# A nanobody against an Orc1/cdc6 family protein

The starting design is a 113-residue nanobody (VHH) modelled against a mostly helical surface of an Orc1/cdc6 family replication initiation protein from Natronoarchaeaceae. All structures and binding outcomes here are computed, not measured.

Target sequence: MSDVTERLTLLALVCLADQGETPAHAEKVSATCRTQLVDASVDPTDKAVVRRLKRLADTEYVDQTRIDDQSPVGKGNPAYRLAVDVETALEPFVTERQIAKVVESIESDGS

Starting nanobody: QVQLQESGGGLVQAGGSLRLSCAASGNTSSLWIMGWYRQAPGKEREFVAAIVLGRYTLYADSVKGRFTISRDNAKNTVYLQMNSLKPEDTAVYYCASGLFDYWGQGTQVTVSS

Predicted complex (target, then binder):
């Protein structure tokens, strides 16, 4: 899966955090990609966004939580938020842009 | 596709100022991140400044307090105001857009001592 989808997913979380709408379930993050971060060359599926959210939640930049900790009934679905401020979350995005492109242009060994 | 067009480079004495512009055209719907990178002779290209969602600004430590990035959303143009220039700022400056790694051709900035 491309780094573009992960970048888009992180940016969608930034957008939602800026709007005061985190923690957010994966469906809201996916909808944000489609409606607010329109990109004709990248249209990730809901499953692709979920996969990226889970990967991001394994980093220091994103937390996964359960809204049912605050729900009066039943289990909630996982929700996601930034674990750091917006500028800190964006730093690897801007500093790694050139490196990620160079790495993808170098053929893997095919081992 | 997005095309990025840089302008504003040139020769300036140390302590002087320059303002770089980067105008974006084409399919500009993917310009949530725009930024400036630079490459001096014999060095790797390095991050200078970025503006994200038209409002969050990030700067390399070496330029904080001297450079200011801004964006005119109506013109799809990003500016880099460079004040208190030093010979160490001499480089080719590239405009870039984030998600798809679109790059301009670069503009030379030369700061004489």
């Amino acid at each position: 899966m491309s780094d573009v989808t992960e970048r888009l997913t992180l940016l969608a979380l930034v957008c939602l955090a800026d709007q005061g709408e985190t923690p957010a379930h994966a469906e809201k993050v996916s909808a944000t990609c489609r409606t607010q971060l329109v990109d004709a060359s990248v249209d990730p599926t809901d499953k692709a966004v979920v996969r990226r959210l889970k990967r991001l939640a394994d980093t220091e930049y994103v937390d996964q939580t359960r809204i049912d900790d605050q729900s009066p009934v039943g289990k909630g679905n996982p929700a996601y938020r930034l674990a750091v401020d917006v500028e800190t979350a964006l730093e690897p995005f801007v500093t790694e842009r050139q490196i990620a492109k160079v790495v993808e242009s170098i053929e893997s060994d095919g081992s | 596709q997005v095309q990025l067009q840089e302008s504003g480079g040139g020769l300036v004495q140390a302590g002087g100022s320059l303002r770089l512009s980067c105008a974006a055209s084409g399919n500009t719907s993917s310009l949530w991140i725009m930024g400036w990178y630079r490459q001096a002779p014999g060095k790797e290209r390095e991050f200078v400044a970025a503006i994200v969602l038209g409002r969050y600004t990030l700067y390399a430590d070496s330029v904080k307090g001297r450079f200011t990035i801004s964006r005119d959303n109506a013109k799809n143009t990003v500016y880099l105001q460079m004040n208190s220039l030093k010979p160490e700022d001499t480089a080719v400056y590239y405009c870039a857009s984030g998600l798809f790694d679109y790059w301009g051709q670069g503009t030379q900035v030369t700061v004489s001592s």

Residues are numbered sequentially along each chain, without an antibody numbering scheme.

The binder's CDR1 residues W32 and I33 rest on target L11, also reaching L37 and F93 respectively. In CDR2, V52, L53 and L58 cover target L90, L11, C15 and E91, while R55 and Y56 pair with target D18. CDR3 places L99 against target R7 and F93, and the framework's Y37 and F47 meet target V94. Each design below is made from the current lead and compared with it.

## 1. Y56->R

The CDR2 mutation Y56->R is expected to hurt. Arginine trades the tyrosine's hydrogen bond to target D18 for a salt bridge and still lies against V86. However, the pose shifts and binder L99 leaves target F93. With binder R55 already paired to D18, a second positive charge may add little. The starting design remains the current lead.

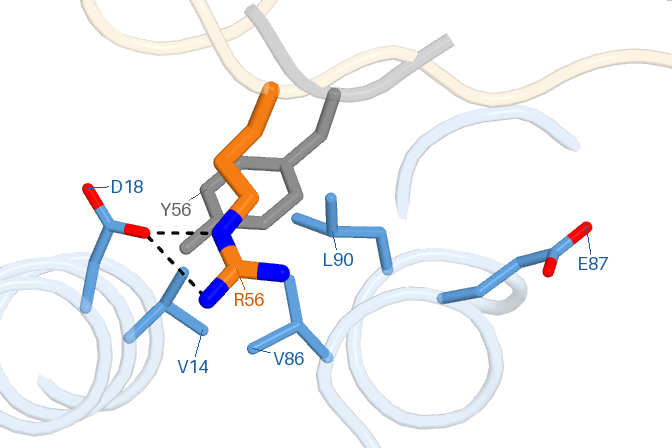
Y56->R near target D18 and V86, with the old side chain gray, the new one orange and target residues blue. Each close-up shows one of several predicted models, with close polar atoms joined by dashes; the discussion ignores those that don't recur across predictions.

## 2. I33->L and D101->E

Combining I33->L in CDR1 with D101->E in CDR3 leaves the predicted binding about the same. Leucine keeps target F93 but lets go of L11. The longer glutamate gains a hydrogen bond to target S41, yet approaches the like charge of D39. Gains and losses may cancel, and neither mutation is kept.

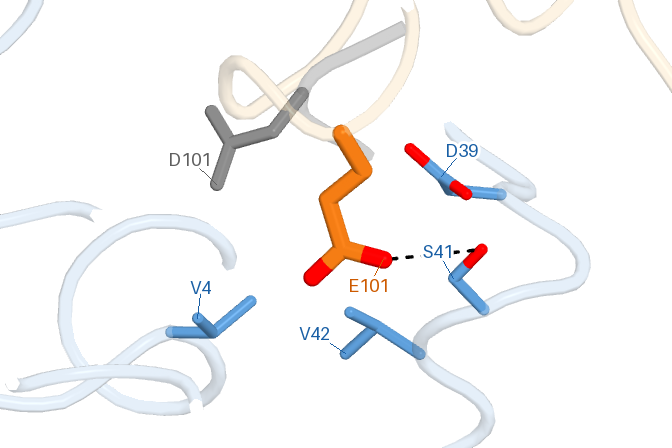
D101->E with target D39, S41 and V42, the old binder laid onto the new pose.

## 3. A50->Y and R55->A

With A50->Y and R55->A in CDR2, the modelled interface deteriorates sharply, and the design is dropped. The binder no longer finds a reliable pose. Previously, A50 grazed target V94 and R55 formed a salt bridge with D18. Crowding by tyrosine, loss of the charge pair, or both could be responsible.

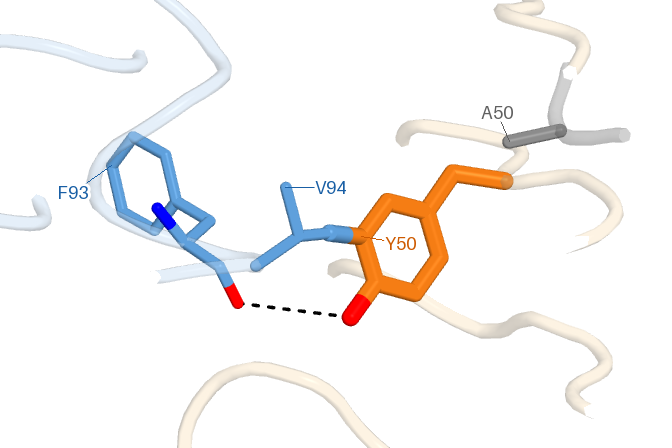
A50->Y with target F93 and V94.

## 4. G98->N

The predicted effect of G98->N in CDR3 is positive. Glycine had no stable contact, and asparagine only brushes target D39, while binder Y56 gains packing against target V14. These small changes hardly explain the gain, though replacing a flexible glycine may steady the loop. This design becomes the current lead.

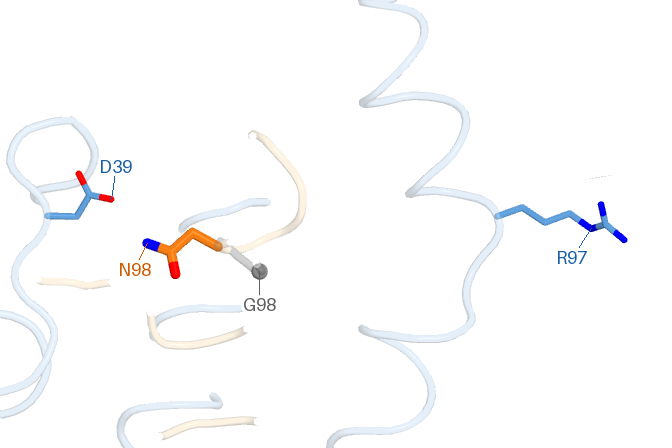
G98->N with target D39 and R97.

## 5. L99->F

L99->F in CDR3 makes no clear difference to the prediction. Leucine lay against target R7, and the larger ring spreads onto V4, L8 and L11 as well. Covering more nonpolar surface does not by itself improve the design, so L99 stays.

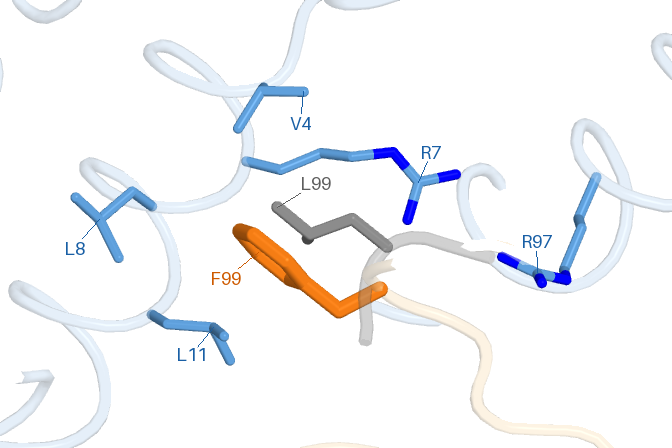
L99->F among target V4, R7, L8 and L11.

## 6. W32->M and V52->M

The modelled interface holds roughly level with W32->M in CDR1 and V52->M in CDR2. M32 keeps target L37 and exchanges L11 and D39 for C15, while M52 adds V94 to its contact with L90. The pose shifts: binder N27 and S29 hydrogen-bond to the backbone of target V38, but framework contacts with target T95 and V103 disappear. The flexible methionines seem to permit a different, comparable fit. Neither is carried forward.

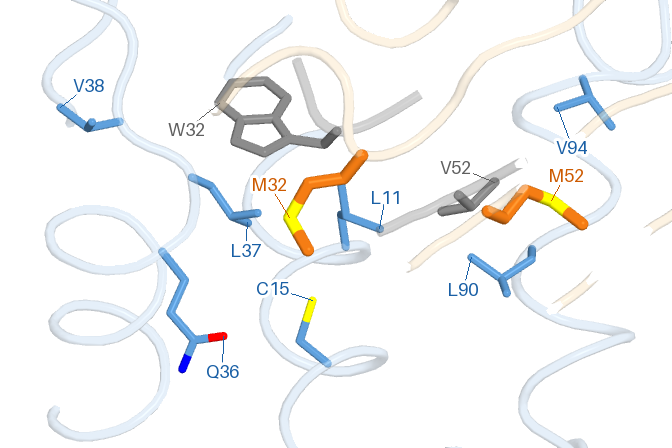
W32->M and V52->M with target L11, C15, L37, L90 and V94.

## 7. V52->I and L53->I

A design carrying V52->I and L53->I is expected to be a weaker binder. Position 52 still touches target L90, but position 53 loses its hold on V14 and C15. Isoleucine branches closer to the backbone than leucine and may not reach that helix, although this pair cannot separate the two effects. The current lead stands.

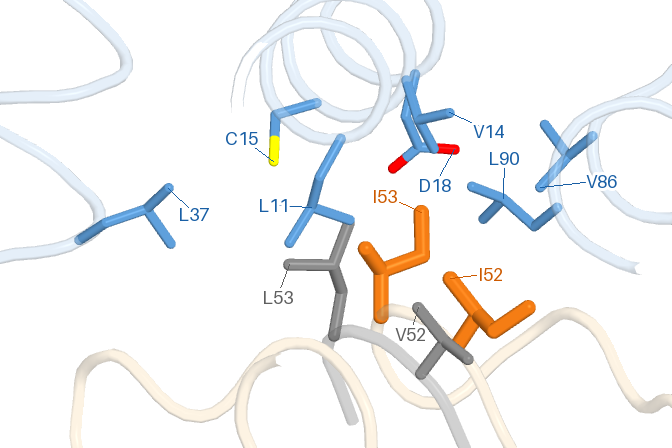
V52->I and L53->I with target L11, V14, C15 and L90.

## 8. L99->S

For L99->S, the predicted effect is negative. Serine scarcely reaches target R7, and binder R45 loses target V103. A small polar group probably cannot cover the nonpolar stem of the arginine as leucine does. L99 is retained.

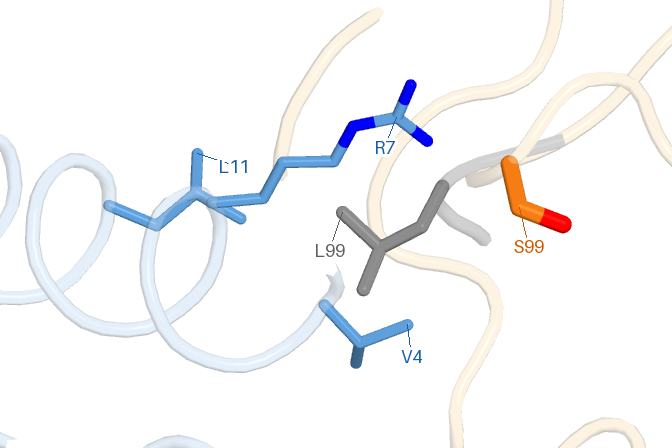
L99->S with target V4, R7 and L11.

## 9. I33->M

The modelled interface deteriorates with I33->M. Methionine leaves target L11 and only skims V94, while binder Y56 moves from target V14 to L90. Leucine also lost L11 in design 2 without a net penalty, but it held F93 and came with another mutation. Position 33 may therefore need firm packing somewhere on this patch, and isoleucine stays.

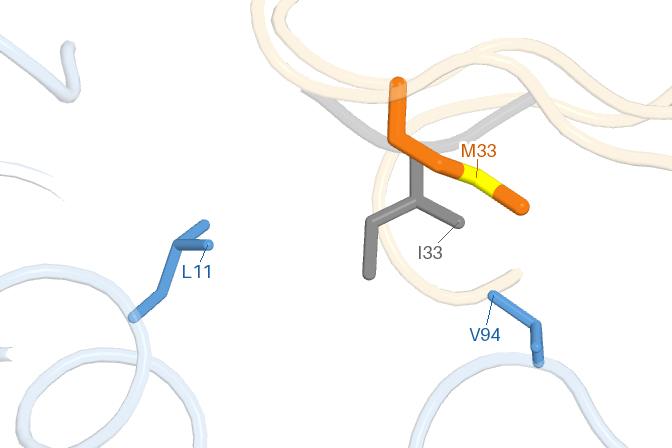
I33->M with target L11 and V94.

## 10. L58->R

L58->R in CDR2 is expected to weaken binding. Leucine lay along target E87, L90 and E91. Arginine forms a salt bridge with E91 and touches V94, but the pose shifts and binder W103 loses target I99. An exposed charge pair apparently does not repay the lost packing along the helix, so the mutation is discarded.

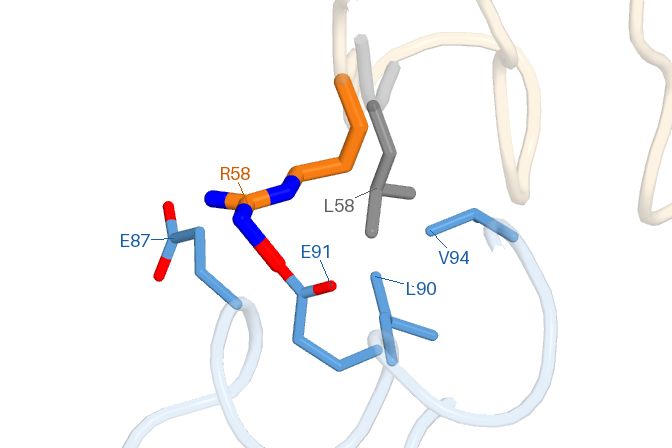
L58->R with target E87, L90, E91 and V94.

## 11. F100->L

The modelled interface improves with F100->L in CDR3. Phenylalanine packed against target V94 and I99, whereas leucine makes only glancing contact with V4. The contacts do not account for this result; perhaps the smaller side chain lets the loop settle more comfortably. The design, now carrying N98 and L100, becomes the current lead.

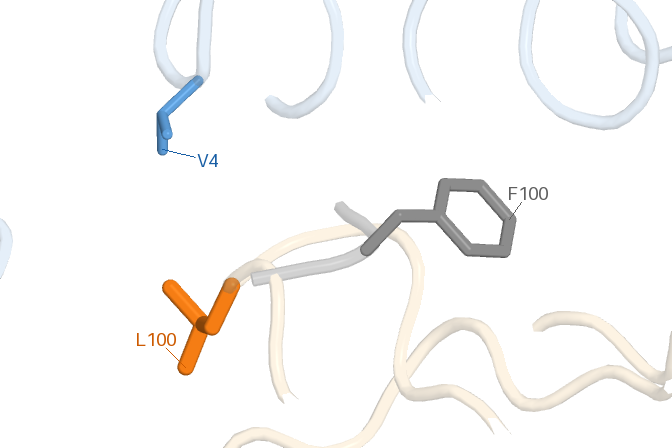
F100->L near target V4, the old binder laid onto the new pose.

## 12. L99->F beside L100

On this background, L99->F is expected to hurt. Leucine now covers target V4, R7 and L8, while phenylalanine takes R7, L11 and F93. The pose shifts, and despite some new contacts, binder I33, F47 and L53 lose target L11, T95 and V14 respectively. The same mutation was neutral in design 5, suggesting that room for the ring depends on its neighbor. L99 remains.

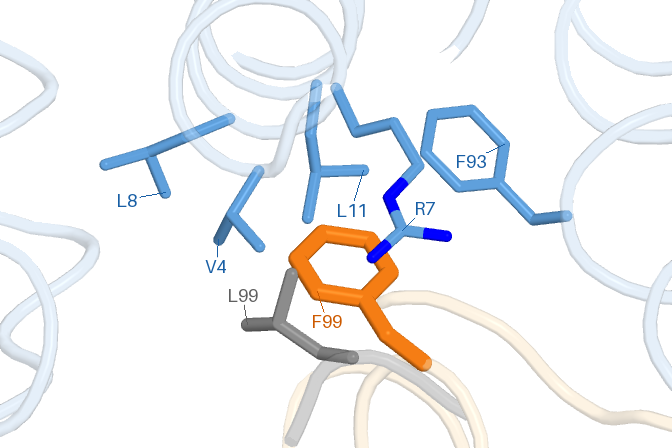
L99->F with target V4, R7, L8, L11 and F93.

## 13. Y56->H and D101->G

Together, Y56->H and D101->G are expected to help. The smaller histidine keeps the hydrogen bond to target D18 and the packing on V86, but releases V14. Glycine gives up a salt bridge with target R7. As the pose shifts, binder Y37 gains packing on target V94 and N98 on I99, although F47 loses T95 and N98 loses a backbone hydrogen bond to R7. The new seating may explain the gain, but neither mutation can be credited alone. Both enter the current lead.

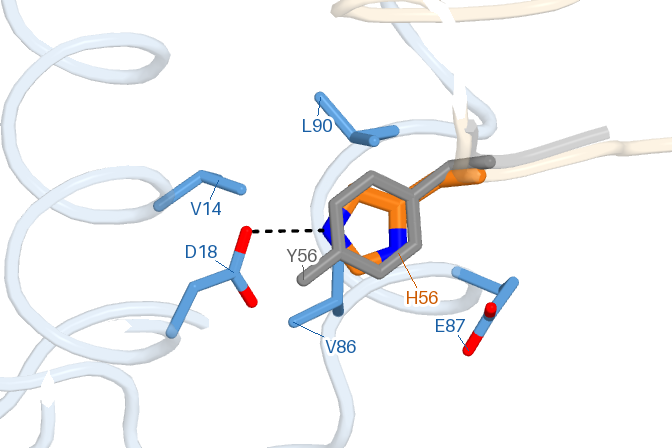
Y56->H with target V14, D18 and V86.

## 14. S30->F and V52->I

The predicted effect of S30->F in CDR1 with V52->I is negative. Serine donated a hydrogen bond to target D39, which phenylalanine cannot do, and the ring finds no lasting partner. I52 stays on target L90, while binder W32 loses L11. Either mutation could contribute, and both are dropped.

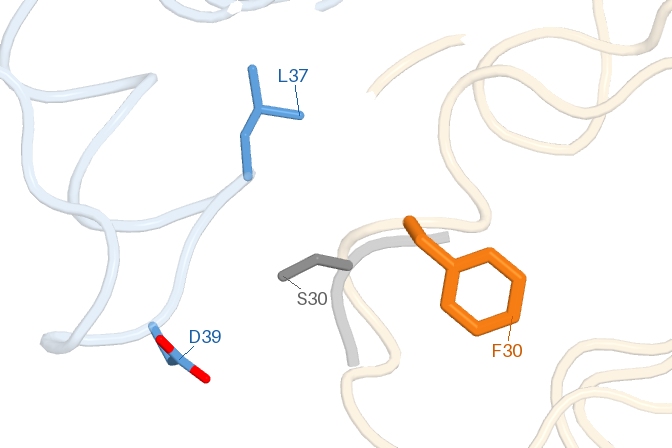
S30->F with target L37 and D39.

## 15. L53->I

L53->I alone is expected to give a much weaker binder. Leucine spanned target L11, V14 and C15, but isoleucine merely grazes D18. The pose shifts, and binder S30, W32 and Y37 lose contacts with target D39, L11 and V94 respectively. Since the two side chains are isomers, the cause is probably shape, in line with design 7. The current lead keeps L53.

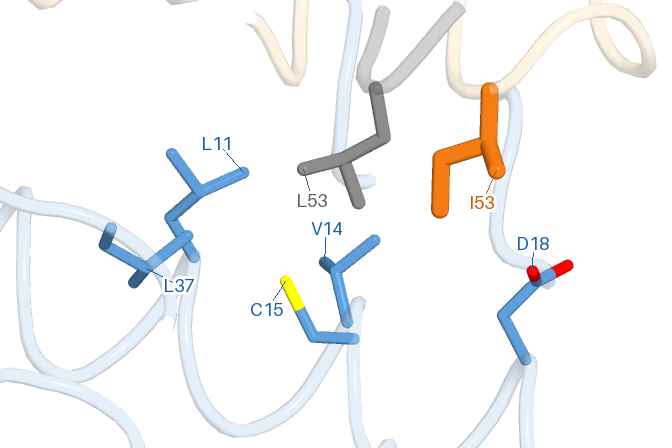
L53->I with target L11, V14, C15 and D18.

## 16. V52->I

On its own, V52->I is also expected to hurt. Both residues touch target L90, and binder L58 and N98 even gain contacts, so the contacts offer no clear explanation. Methionine was tolerated in design 6 alongside another mutation, so the problem may be rigid, branched bulk more than size. Valine stays.

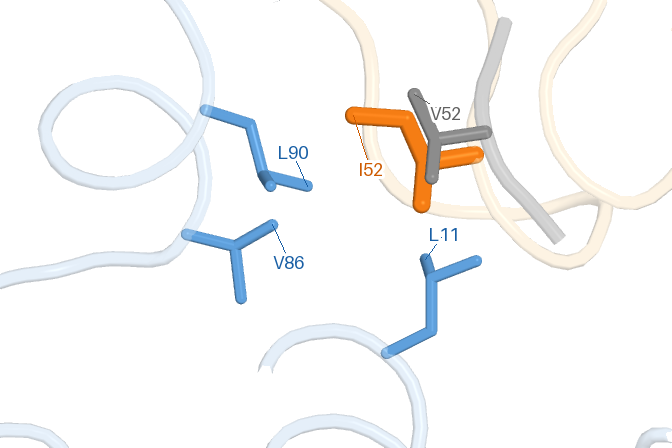
V52->I with target L11, V86 and L90.

## 17. R55->A and L58->V

The modelled interface deteriorates greatly with R55->A and L58->V, and the pair is rejected. Alanine removes the salt bridge to target D18, and the shorter valine keeps E87 and L90 but misses E91. Binder L53 also comes off target V14 and C15, and N98 loses its hydrogen bond to R7. Both designs containing R55->A fare very poorly, which points to the salt bridge without isolating it.

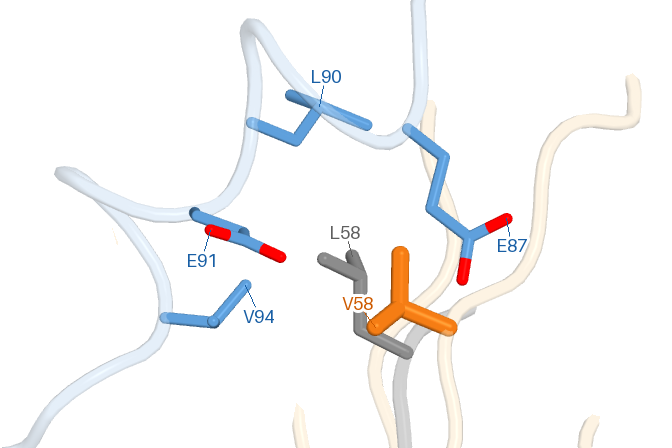
L58->V with target E87, L90, E91 and V94.

## 18. A96->G

A96->G at the base of CDR3 has a negative predicted effect. Alanine's light touch on target I99 disappears, as does the hydrogen bond from binder N98 to target R7. Added flexibility may loosen the loop, outweighing new packing by binder W32 and R55. A96 is retained.

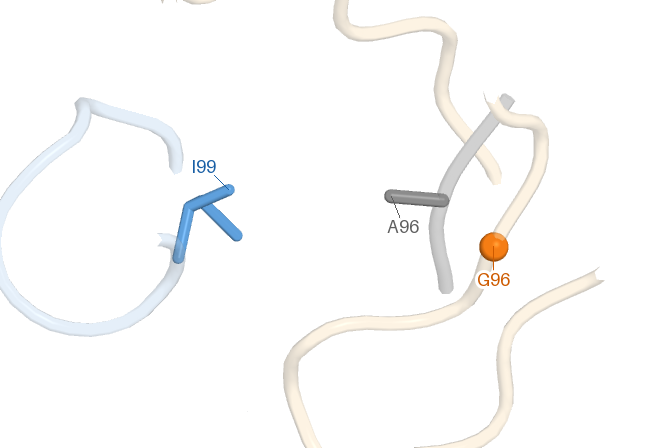
A96->G with target I99.

## The resulting design

The best design overall is design 13, which carries Y56->H, G98->N, F100->L and D101->G. Its modelled interface is confident, and it is expected to be a far stronger binder than the start.

Final nanobody: QVQLQESGGGLVQAGGSLRLSCAASGNTSSLWIMGWYRQAPGKEREFVAAIVLGRHTLYADSVKGRFTISRDNAKNTVYLQMNSLKPEDTAVYYCASNLLGYWGQGTQVTVSS

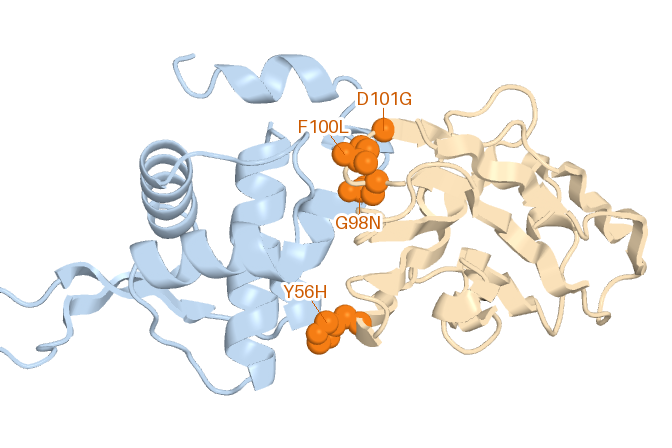
The final complex, with the target pale blue, the binder pale orange and the side chains that differ from the start as orange spheres.

## What the predictions favor

The predictions favor well-fitted nonpolar side chains against the target's helices. Binder L53 on target L11, V14 and C15 is the clearest case, supported by W32 and I33 on L11. Binder V52 and L58 cover target L90, and L99 lies along R7. The framework's Y37, F47 and W103 cover target V94 and I99, with Y37 also hydrogen-bonding to the V94 backbone.

Polar partners surround this core. Target D18 appears to want a positive charge at binder position 55 and a neutral hydrogen-bond donor at 56. Target D39 takes hydrogen bonds from binder S29 and S30. In CDR3, the models favor N98, which ends up bonded to target R7 and the F93 backbone, and leucine over phenylalanine at 100. G101 is supported only together with H56.

The models argue against isoleucine at binder positions 52 and 53, methionine at 33, arginine at 56 or 58, glycine at 96, and serine or phenylalanine at 99. Removing R55 looks risky. Extra contacts and new salt bridges are not enough on their own, and are best judged by whether the surrounding packing survives.